# Mutating a minibinder against a TfoX N-terminal domain-containing protein

Target, from Bacteroidota: MTAAETQFDAMAQALEGAEDVTRGKLFGHPSLQVKGKAFALRYHDELVFKLGRSRVDDLLATHPEAVRFDPSGKGRAMKDWLHVPLSLGVDWLAWAESARKFVHDHA

Starting binder, 84 residues: RRRRRRSRRSRRRRRRFRRVLRRIRRQIRRAKRRGASSAELRAILDSNQQIKFDIYYELEEDEEDEEAPNAFAQEVDTLYDLVA

Predicted complex (target, then binder):
């Protein structure tokens, strides 16, 4: 198992006990969902969180290895989504819960 | 003015997503007729990832229908379930 798979499973286990959180997919990529809407994604060997534009901008200012999620590779980065390498070693569960709250509150 | 502009963009995006879905479904049907394996069918779905995320991005930017990105994702991921 990759580090991303391990961390994603840990986040899933911790959050599935909470109300409204389920496992799903987004275009075949494993996701965590609240109200049927994805808030976290395992994208290849990295993690992606829907945190909202304001929070993404703040985190980019303090975490230079993170980038806006740009799955097309054409500079159409998704403004609400942060793409994070596992090397950052952040509090993944706290970031996942922040993403859950953002999506829950905007659903 | 905002409502009229939003409606036009929304119709254009809905036409694009229906067109993409029809194309993907057609590719899957053709491959099934020639006996493609689940792995081959999955590869067909995966080959269109950029287009799917482009549409998802455009629907997220459209505040008129907050459910639209989810509806699109659900239709595509139903195809992923069917080829599993």
């Amino acid at each position: 198992m990759t580090a991303a798979e391990t961390q994603f499973d840990a986040m899933a286990q911790a959050l599935e006990g909470a109300e409204d959180v389920t496992r799903g997919k987004l275009f075949g990529h494993p996701s965590l969902q609240v109200k049927g809407k994805a808030f976290a994604l395992r994208y290849h060997d990295e993690l992606v969180f829907k945190l909202g534009r304001s929070r993404v901008d703040d985190l980019l200012a303090t975490h230079p290895e993170a980038v806006r999620f740009d799955p097309s590779g054409k500079g159409r980065a998704m403004k609400d989504w942060l793409h994070v390498p596992l090397s950052l070693g952040v509090d993944w569960l706290a970031w996942a819960e922040s993403a859950r709250k953002f999506v829950h509150d905007h659903a | 003015r905002r409502r009229r502009r939003r409606s036009r963009r929304s119709r254009r995006r809905r036409r694009r997503f229906r067109r993409v879905l029809r194309r993907i479904r057609r590719q899957i049907r053709r491959a099934k007729r020639r006996g493609a394996s689940s792995a081959e069918l999955r590869a067909i779905l995966d080959s269109n990832q950029q287009i799917k995320f482009d549409i998802y991005y455009e629907l997220e930017e459209d505040e008129e229908d907050e459910e639209a990105p989810n509806a699109f994702a659900q239709e595509v991921d139903t195809l992923y379930d069917l080829v599993a």

The site combines the target's hydrophobic Leu26, Phe27, Phe69, Pro71 and Met78 with its positively charged Lys37, Lys50 and Arg76. The binder meets it with helices 2 and 3.

All structures and binding outcomes here are computed predictions, not measurements. Each mutant is made from, and compared with, the best design so far, and only improvements carry forward. Mutations are always in the binder.

## p.Glu60Trp

Is p.Glu60Trp bad news for binding?

Prediction: Yes, binding suffers. On helix 2, Glu60 forms a salt bridge with target Lys50 and a hydrogen bond with target Trp81. The mutant cannot be placed reliably, but losing these polar links is a likely cause.

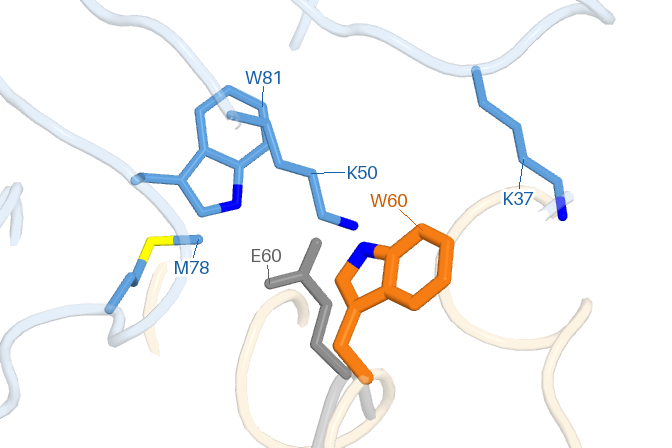
p.Glu60Trp overlaid on the earlier pose, with the old side chain gray, the new one orange, and target Lys37, Lys50, Met78 and Trp81 blue. Here and below, any dashes link polar atoms that lie close in one sampled model; the discussion ignores those that don't recur across predictions.

## p.Asp77Leu

Would p.Asp77Leu outcompete the best design so far?

Prediction: No, plausibly it would lose. Asp77, on helix 3, hydrogen-bonds to the target backbone at Phe27 and Gly28. Leucine's side chain cannot do this, which may explain the loss, though its placement is uncertain.

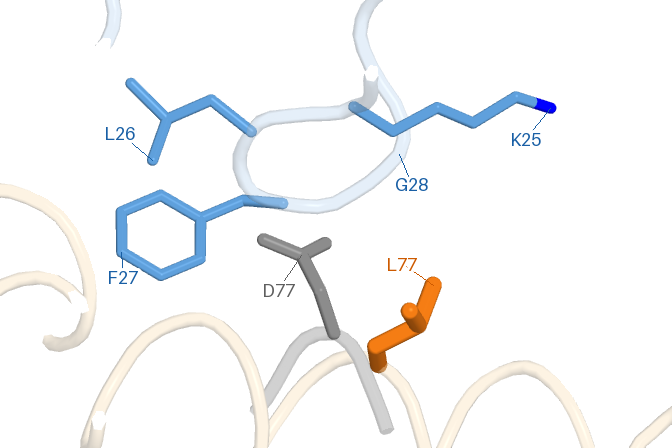
p.Asp77Leu beside target Lys25, Leu26, Phe27 and Gly28.

## p.Asp77Asn

Does binding get worse or better with p.Asp77Asn?

Prediction: Most likely neither. Asparagine keeps the backbone hydrogen bond to target Phe27 and trades target Gly28 for Lys25. Staying polar seems sufficient in this design, even though the binder's contacts with target Lys37 lapse.

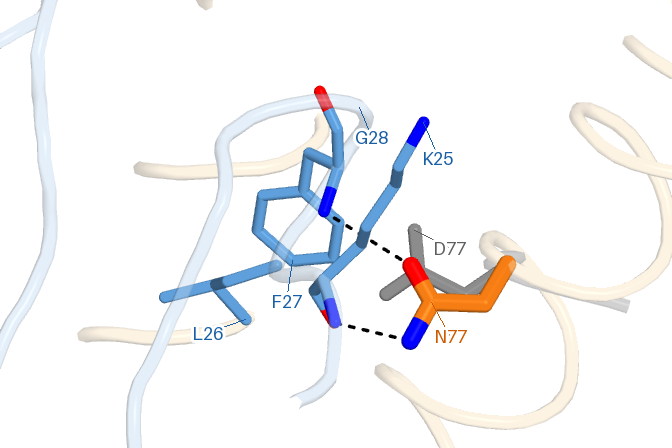
p.Asp77Asn beside target Lys25, Leu26, Phe27 and Gly28.

## p.Tyr56Arg/p.Tyr80Phe

How does p.Tyr56Arg/p.Tyr80Phe alter the interaction?

Prediction: It is greatly diminished. Tyr56 on helix 2 lies against target Leu26, Phe27 and Met78, while Tyr80 on helix 3 hydrogen-bonds to the target's Phe27 backbone. No reliable pose emerges. Adding charge to a greasy patch or removing a hydroxyl could each be responsible.

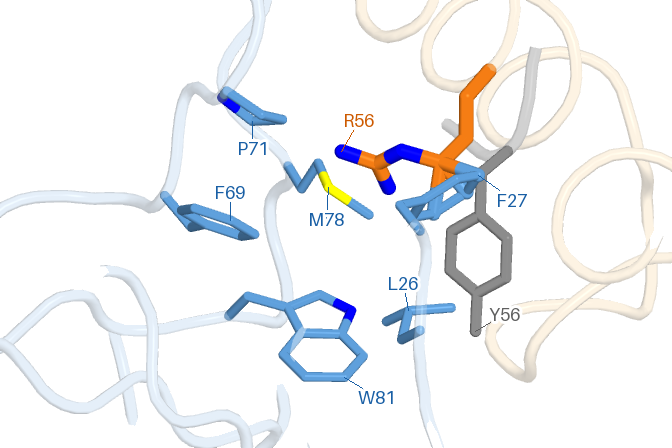
p.Tyr56Arg among target residues including Leu26, Phe27 and Met78.

## p.Glu58Arg

Is p.Glu58Arg harmful or helpful?

Prediction: Harmful, apparently. Glu58 on helix 2 forms a salt bridge with target Arg76. Reversing its charge probably turns attraction into repulsion, although the mutant's arrangement is unresolved.

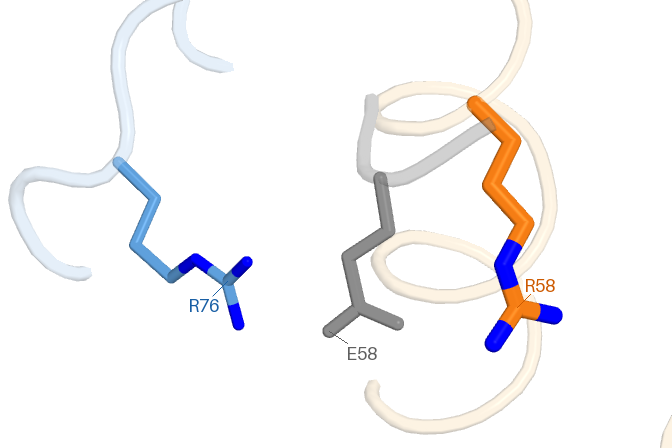
p.Glu58Arg near target Arg76.

## p.Phe53Trp

Plainly put, does p.Phe53Trp help or harm binding?

Prediction: It helps. On helix 2, either ring touches target Leu26, Phe27, Phe69 and Pro71. Tryptophan gives up target His29 and Tyr43 but reaches Met78, suggesting that its larger ring fills the hydrophobic patch better. The mutation carries forward.

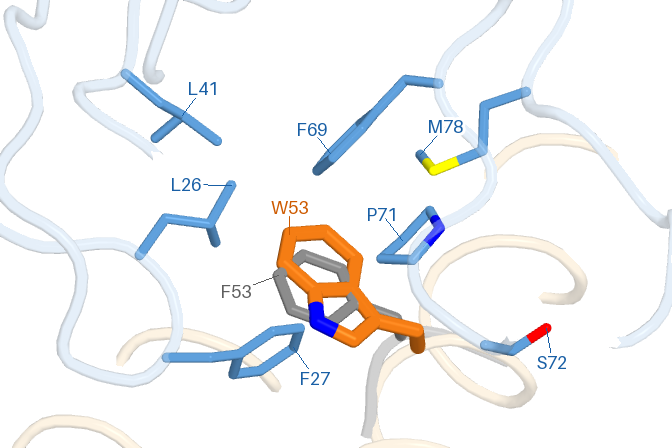
p.Phe53Trp among target residues including Leu26, Phe27, Phe69, Pro71 and Met78.

## p.Tyr80Phe

Is p.Tyr80Phe alone bad news for binding?

Prediction: Yes, binding suffers. Tyrosine rests against target Phe27 and Gly28 and bonds to the Phe27 backbone, whereas phenylalanine holds no lasting contact. The hydroxyl may help seat the ring. Binder Asp81 also loses its salt bridge with target Lys25.

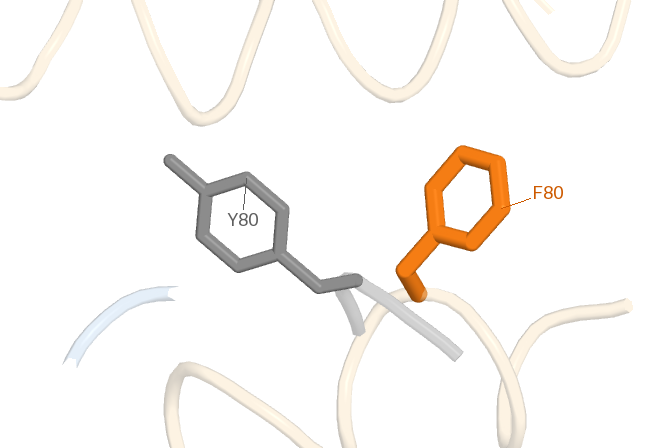
p.Tyr80Phe with the old binder overlaid on the new pose and no target residue close enough to draw.

## p.Tyr57Trp/p.Ala73Tyr

Would p.Tyr57Trp/p.Ala73Tyr outcompete the best design so far?

Prediction: No, plausibly it would lose badly. Tyr57 on helix 2 leans on target Arg76 and Met78, and Ala73 on helix 3 sits against target Phe27. The bulkier replacements may crowd the interface, but the pose is uncertain and neither can be singled out.

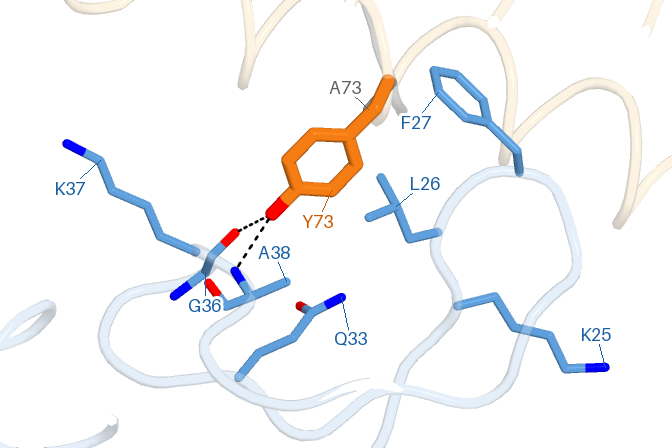
p.Ala73Tyr among target residues including Leu26, Phe27 and Lys37.

## p.Gln50His/p.Ala73Glu

Does binding get worse or better with p.Gln50His/p.Ala73Glu?

Prediction: Much worse, most likely. Gln50 on helix 2 hydrogen-bonds to the target's Ser72 backbone, while histidine touches target Lys74 instead. Binder Glu73 brings a charge against target Leu26 and Phe27. The lost bond, the cost of shielding that charge from water, or both could matter.

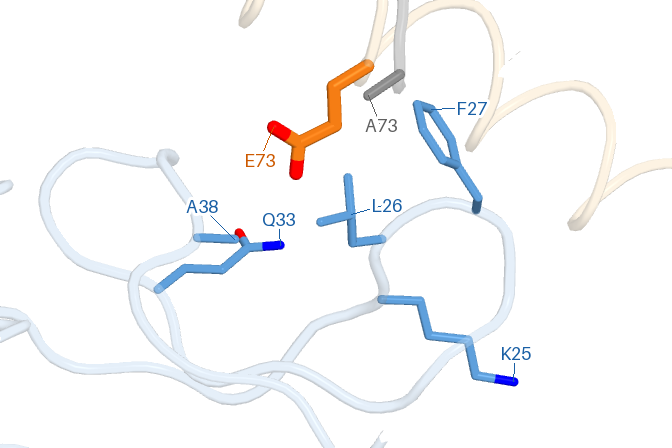
p.Ala73Glu among target residues including Lys25, Leu26 and Phe27.

## p.Glu58Tyr

How does p.Glu58Tyr alter the interaction?

Prediction: It stays about the same. The salt bridge with target Arg76 gives way to a ring lying against that arginine. Aromatic rings pair well with arginine, so this contact may compensate.

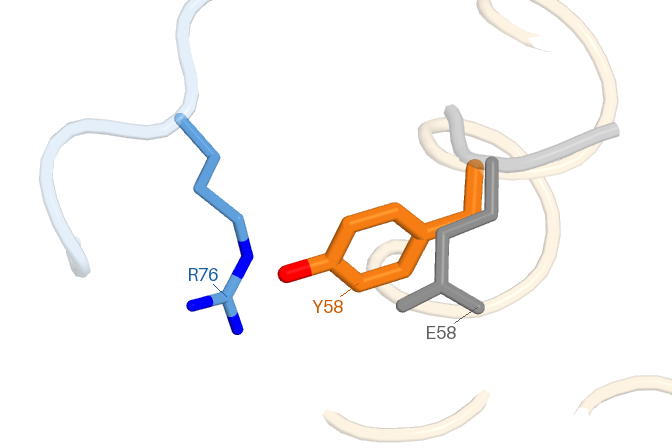
p.Glu58Tyr near target Arg76.

## p.Gln74Asn

Is p.Gln74Asn harmful or helpful?

Prediction: Neither, apparently. Gln74 on helix 3 only grazes target Gly36, and the shorter asparagine has no consistent partner. There seems to be little to lose here.

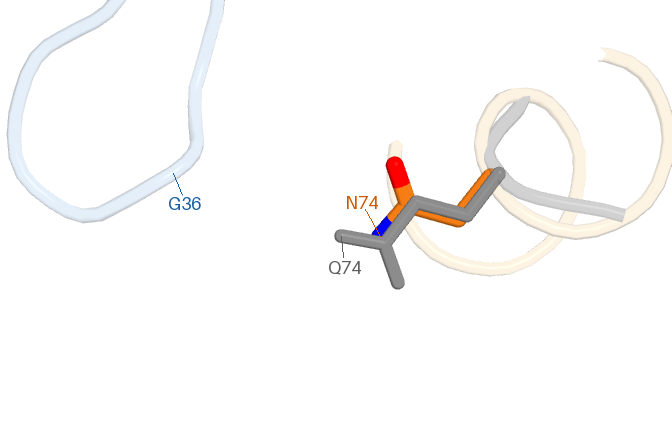
p.Gln74Asn near target Gly36.

## p.Tyr57Arg

Plainly put, does p.Tyr57Arg help or harm binding?

Prediction: It helps. Arginine retains tyrosine's contacts with target Arg76 and Met78 and adds a hydrogen bond to the Arg76 backbone. That bond may outweigh both the nearby like charge and binder Asp54's lost links to target Ser72 and Lys74. Arg57 joins Trp53 in the binder.

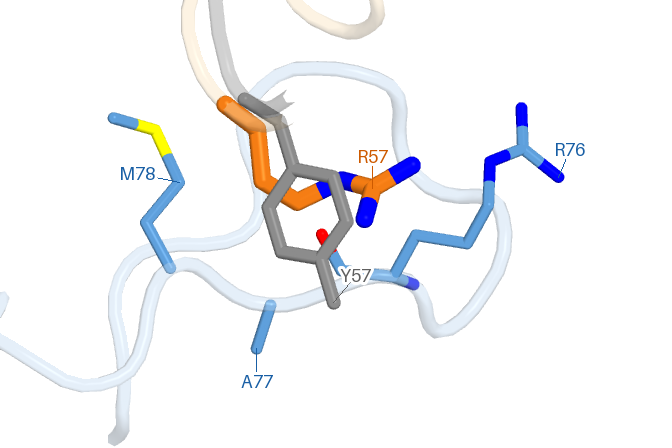
p.Tyr57Arg beside target Arg76, Ala77 and Met78.

## p.Glu60Trp

With binder Trp53 and Arg57 in place, is p.Glu60Trp bad news?

Prediction: Yes, binding suffers greatly. Tryptophan rests against target Lys50 but forfeits the salt bridge to it and the hydrogen bond to target Trp81. Bulk appears to be a poor substitute for the carboxylate.

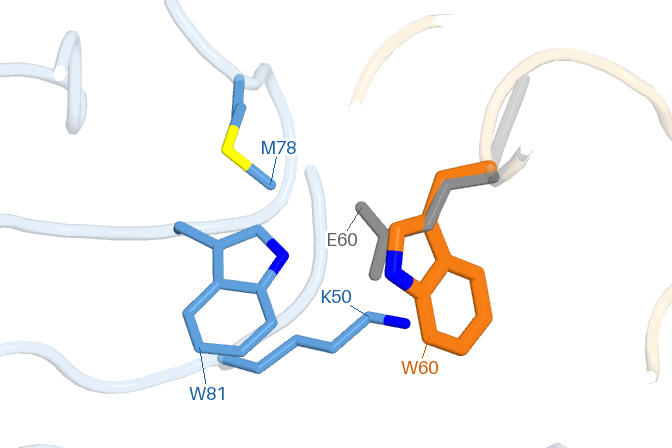
p.Glu60Trp beside target Lys50, Met78 and Trp81.

## p.Asp77Asn

Would p.Asp77Asn now outcompete the best design so far?

Prediction: No, plausibly it would lose. Asparagine bonds only to the target's Lys25 backbone, giving up both Phe27 and Gly28. Binder Ala73 also leaves target Phe27, although binder Tyr80 gains a bond there. Asparagine kept its own Phe27 bond earlier, which may explain why it was tolerated then.

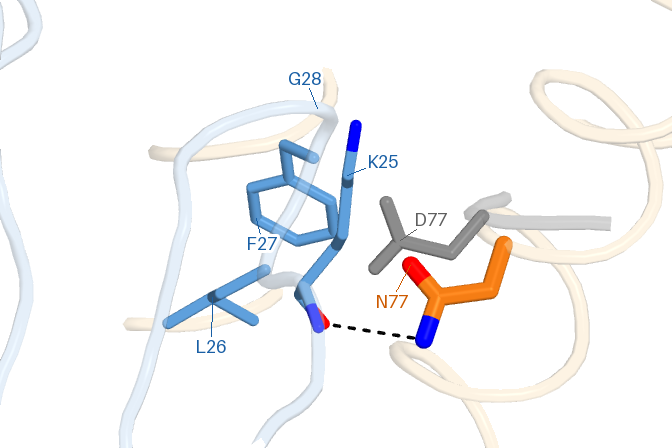
p.Asp77Asn with target Lys25, Leu26, Phe27 and Gly28.

## p.Tyr56Val

Does binding get worse or better with p.Tyr56Val?

Prediction: Much worse, most likely. Tyrosine spans target Leu26, Phe27 and Met78, while valine reaches only Phe27. New hydrogen bonds elsewhere do not rescue it, suggesting that this position needs size as well as hydrophobicity.

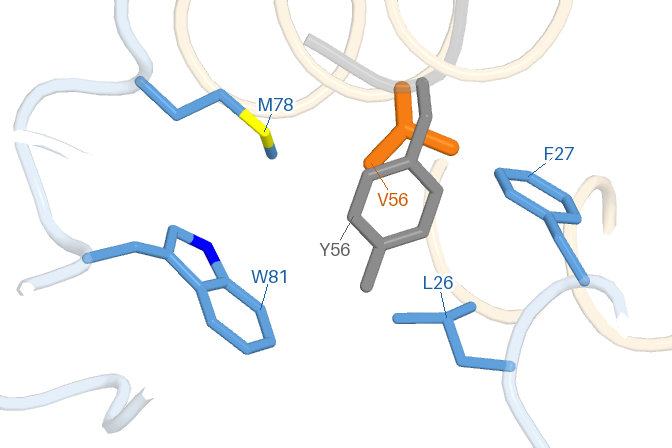
p.Tyr56Val beside target Leu26, Phe27, Met78 and Trp81.

## p.Lys32Met/p.Glu61Asp

How does p.Lys32Met/p.Glu61Asp alter the interaction?

Prediction: It is enhanced. Neither position 32 on helix 1 nor position 61 on helix 2 holds a stable target contact just before or after the change, so contacts do not explain the gain. Both mutations carry forward, with their separate effects unknown.

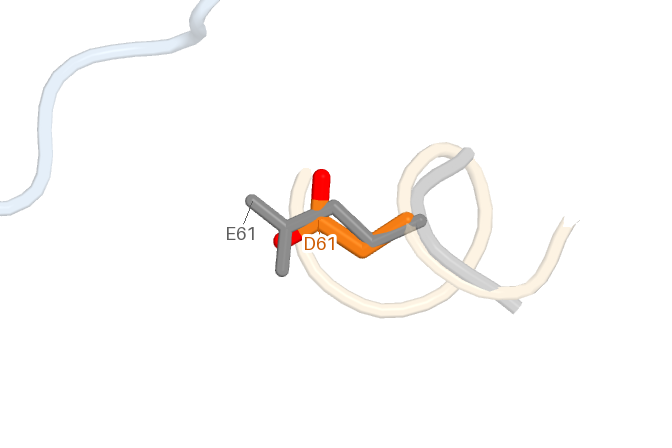
p.Glu61Asp, with no target residue close enough to draw.

## p.Asp77Asn

With binder Met32 and Asp61 added, is p.Asp77Asn harmful or helpful?

Prediction: Harmful, apparently. Again, backbone bonds to target Phe27 and Gly28 give way to one with Lys25, and binder Ala73 loses its contact. Aspartate, whose side-chain oxygens both accept hydrogen bonds, seems the better match for this loop.

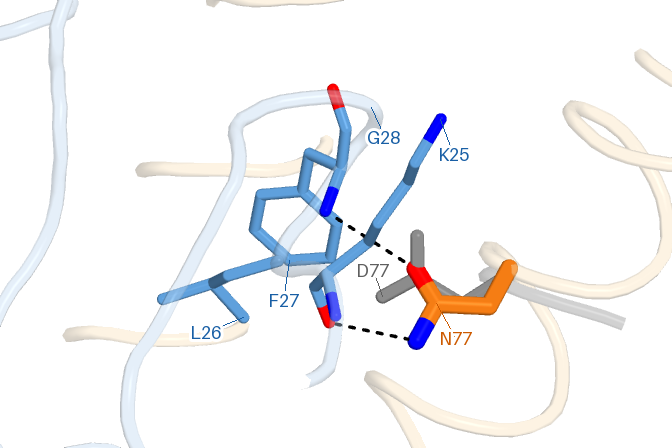
p.Asp77Asn near target Lys25, Leu26, Phe27 and Gly28.

## p.Lys52Ile

Plainly put, does p.Lys52Ile help or harm binding?

Prediction: It helps. Both side chains touch target Phe27 from helix 2, but uncharged, branched isoleucine probably suits the ring better. Binder Gln49 also gains a hydrogen bond to that residue's backbone. The mutation is kept.

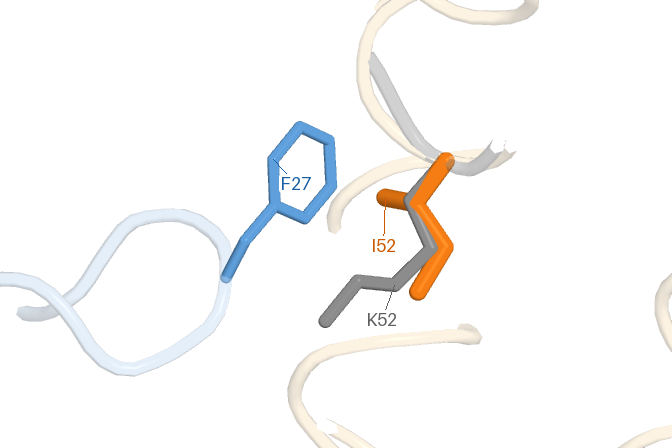
p.Lys52Ile beside target Phe27.

## p.Lys32Met/p.Lys52Ile/p.Phe53Trp/p.Tyr57Arg/p.Glu61Asp

The best design overall combines these mutations. It has a confidently modelled interface and is predicted to bind far better than the starting binder.

Final sequence: RRRRRRSRRSRRRRRRFRRVLRRIRRQIRRAMRRGASSAELRAILDSNQQIIWDIYRELEDDEEDEEAPNAFAQEVDTLYDLVA

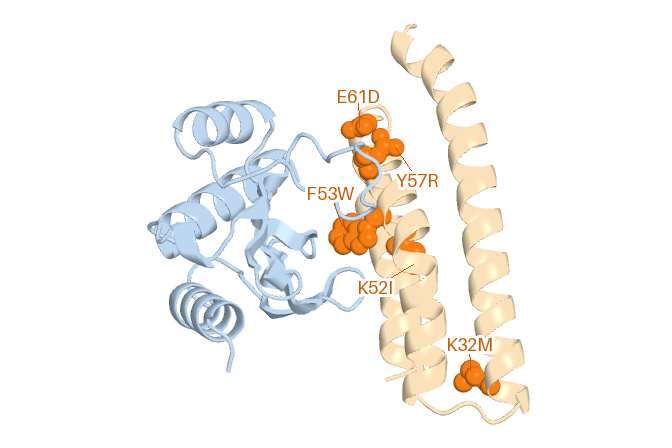
The final complex, with the target pale blue, the binder pale orange and the mutated side chains as orange spheres.

## What this target wants

The predictions favor surrounding target Phe27 and its hydrophobic neighbors with large aromatics at binder positions 53 and 56, isoleucine at 52 and tyrosine at 80. Binder Phe72, Ala73 and Val76 complete the enclosure.

They also favor specific polar anchors on the binder: Asp77 for the target's Phe27 and Gly28 backbone, Glu60 for target Lys50 and Trp81, and Arg57 for the target's Arg76 backbone. Binder position 58 accepts glutamate or tyrosine, and 74 accepts either amide.

For predicted binding, avoid shrinking binder Tyr56, removing Tyr80's hydroxyl, replacing the acids at 60 and 77, or putting positive charge at 58. Bulk or charge at 73 is also suspect, although it was tested only alongside other mutations.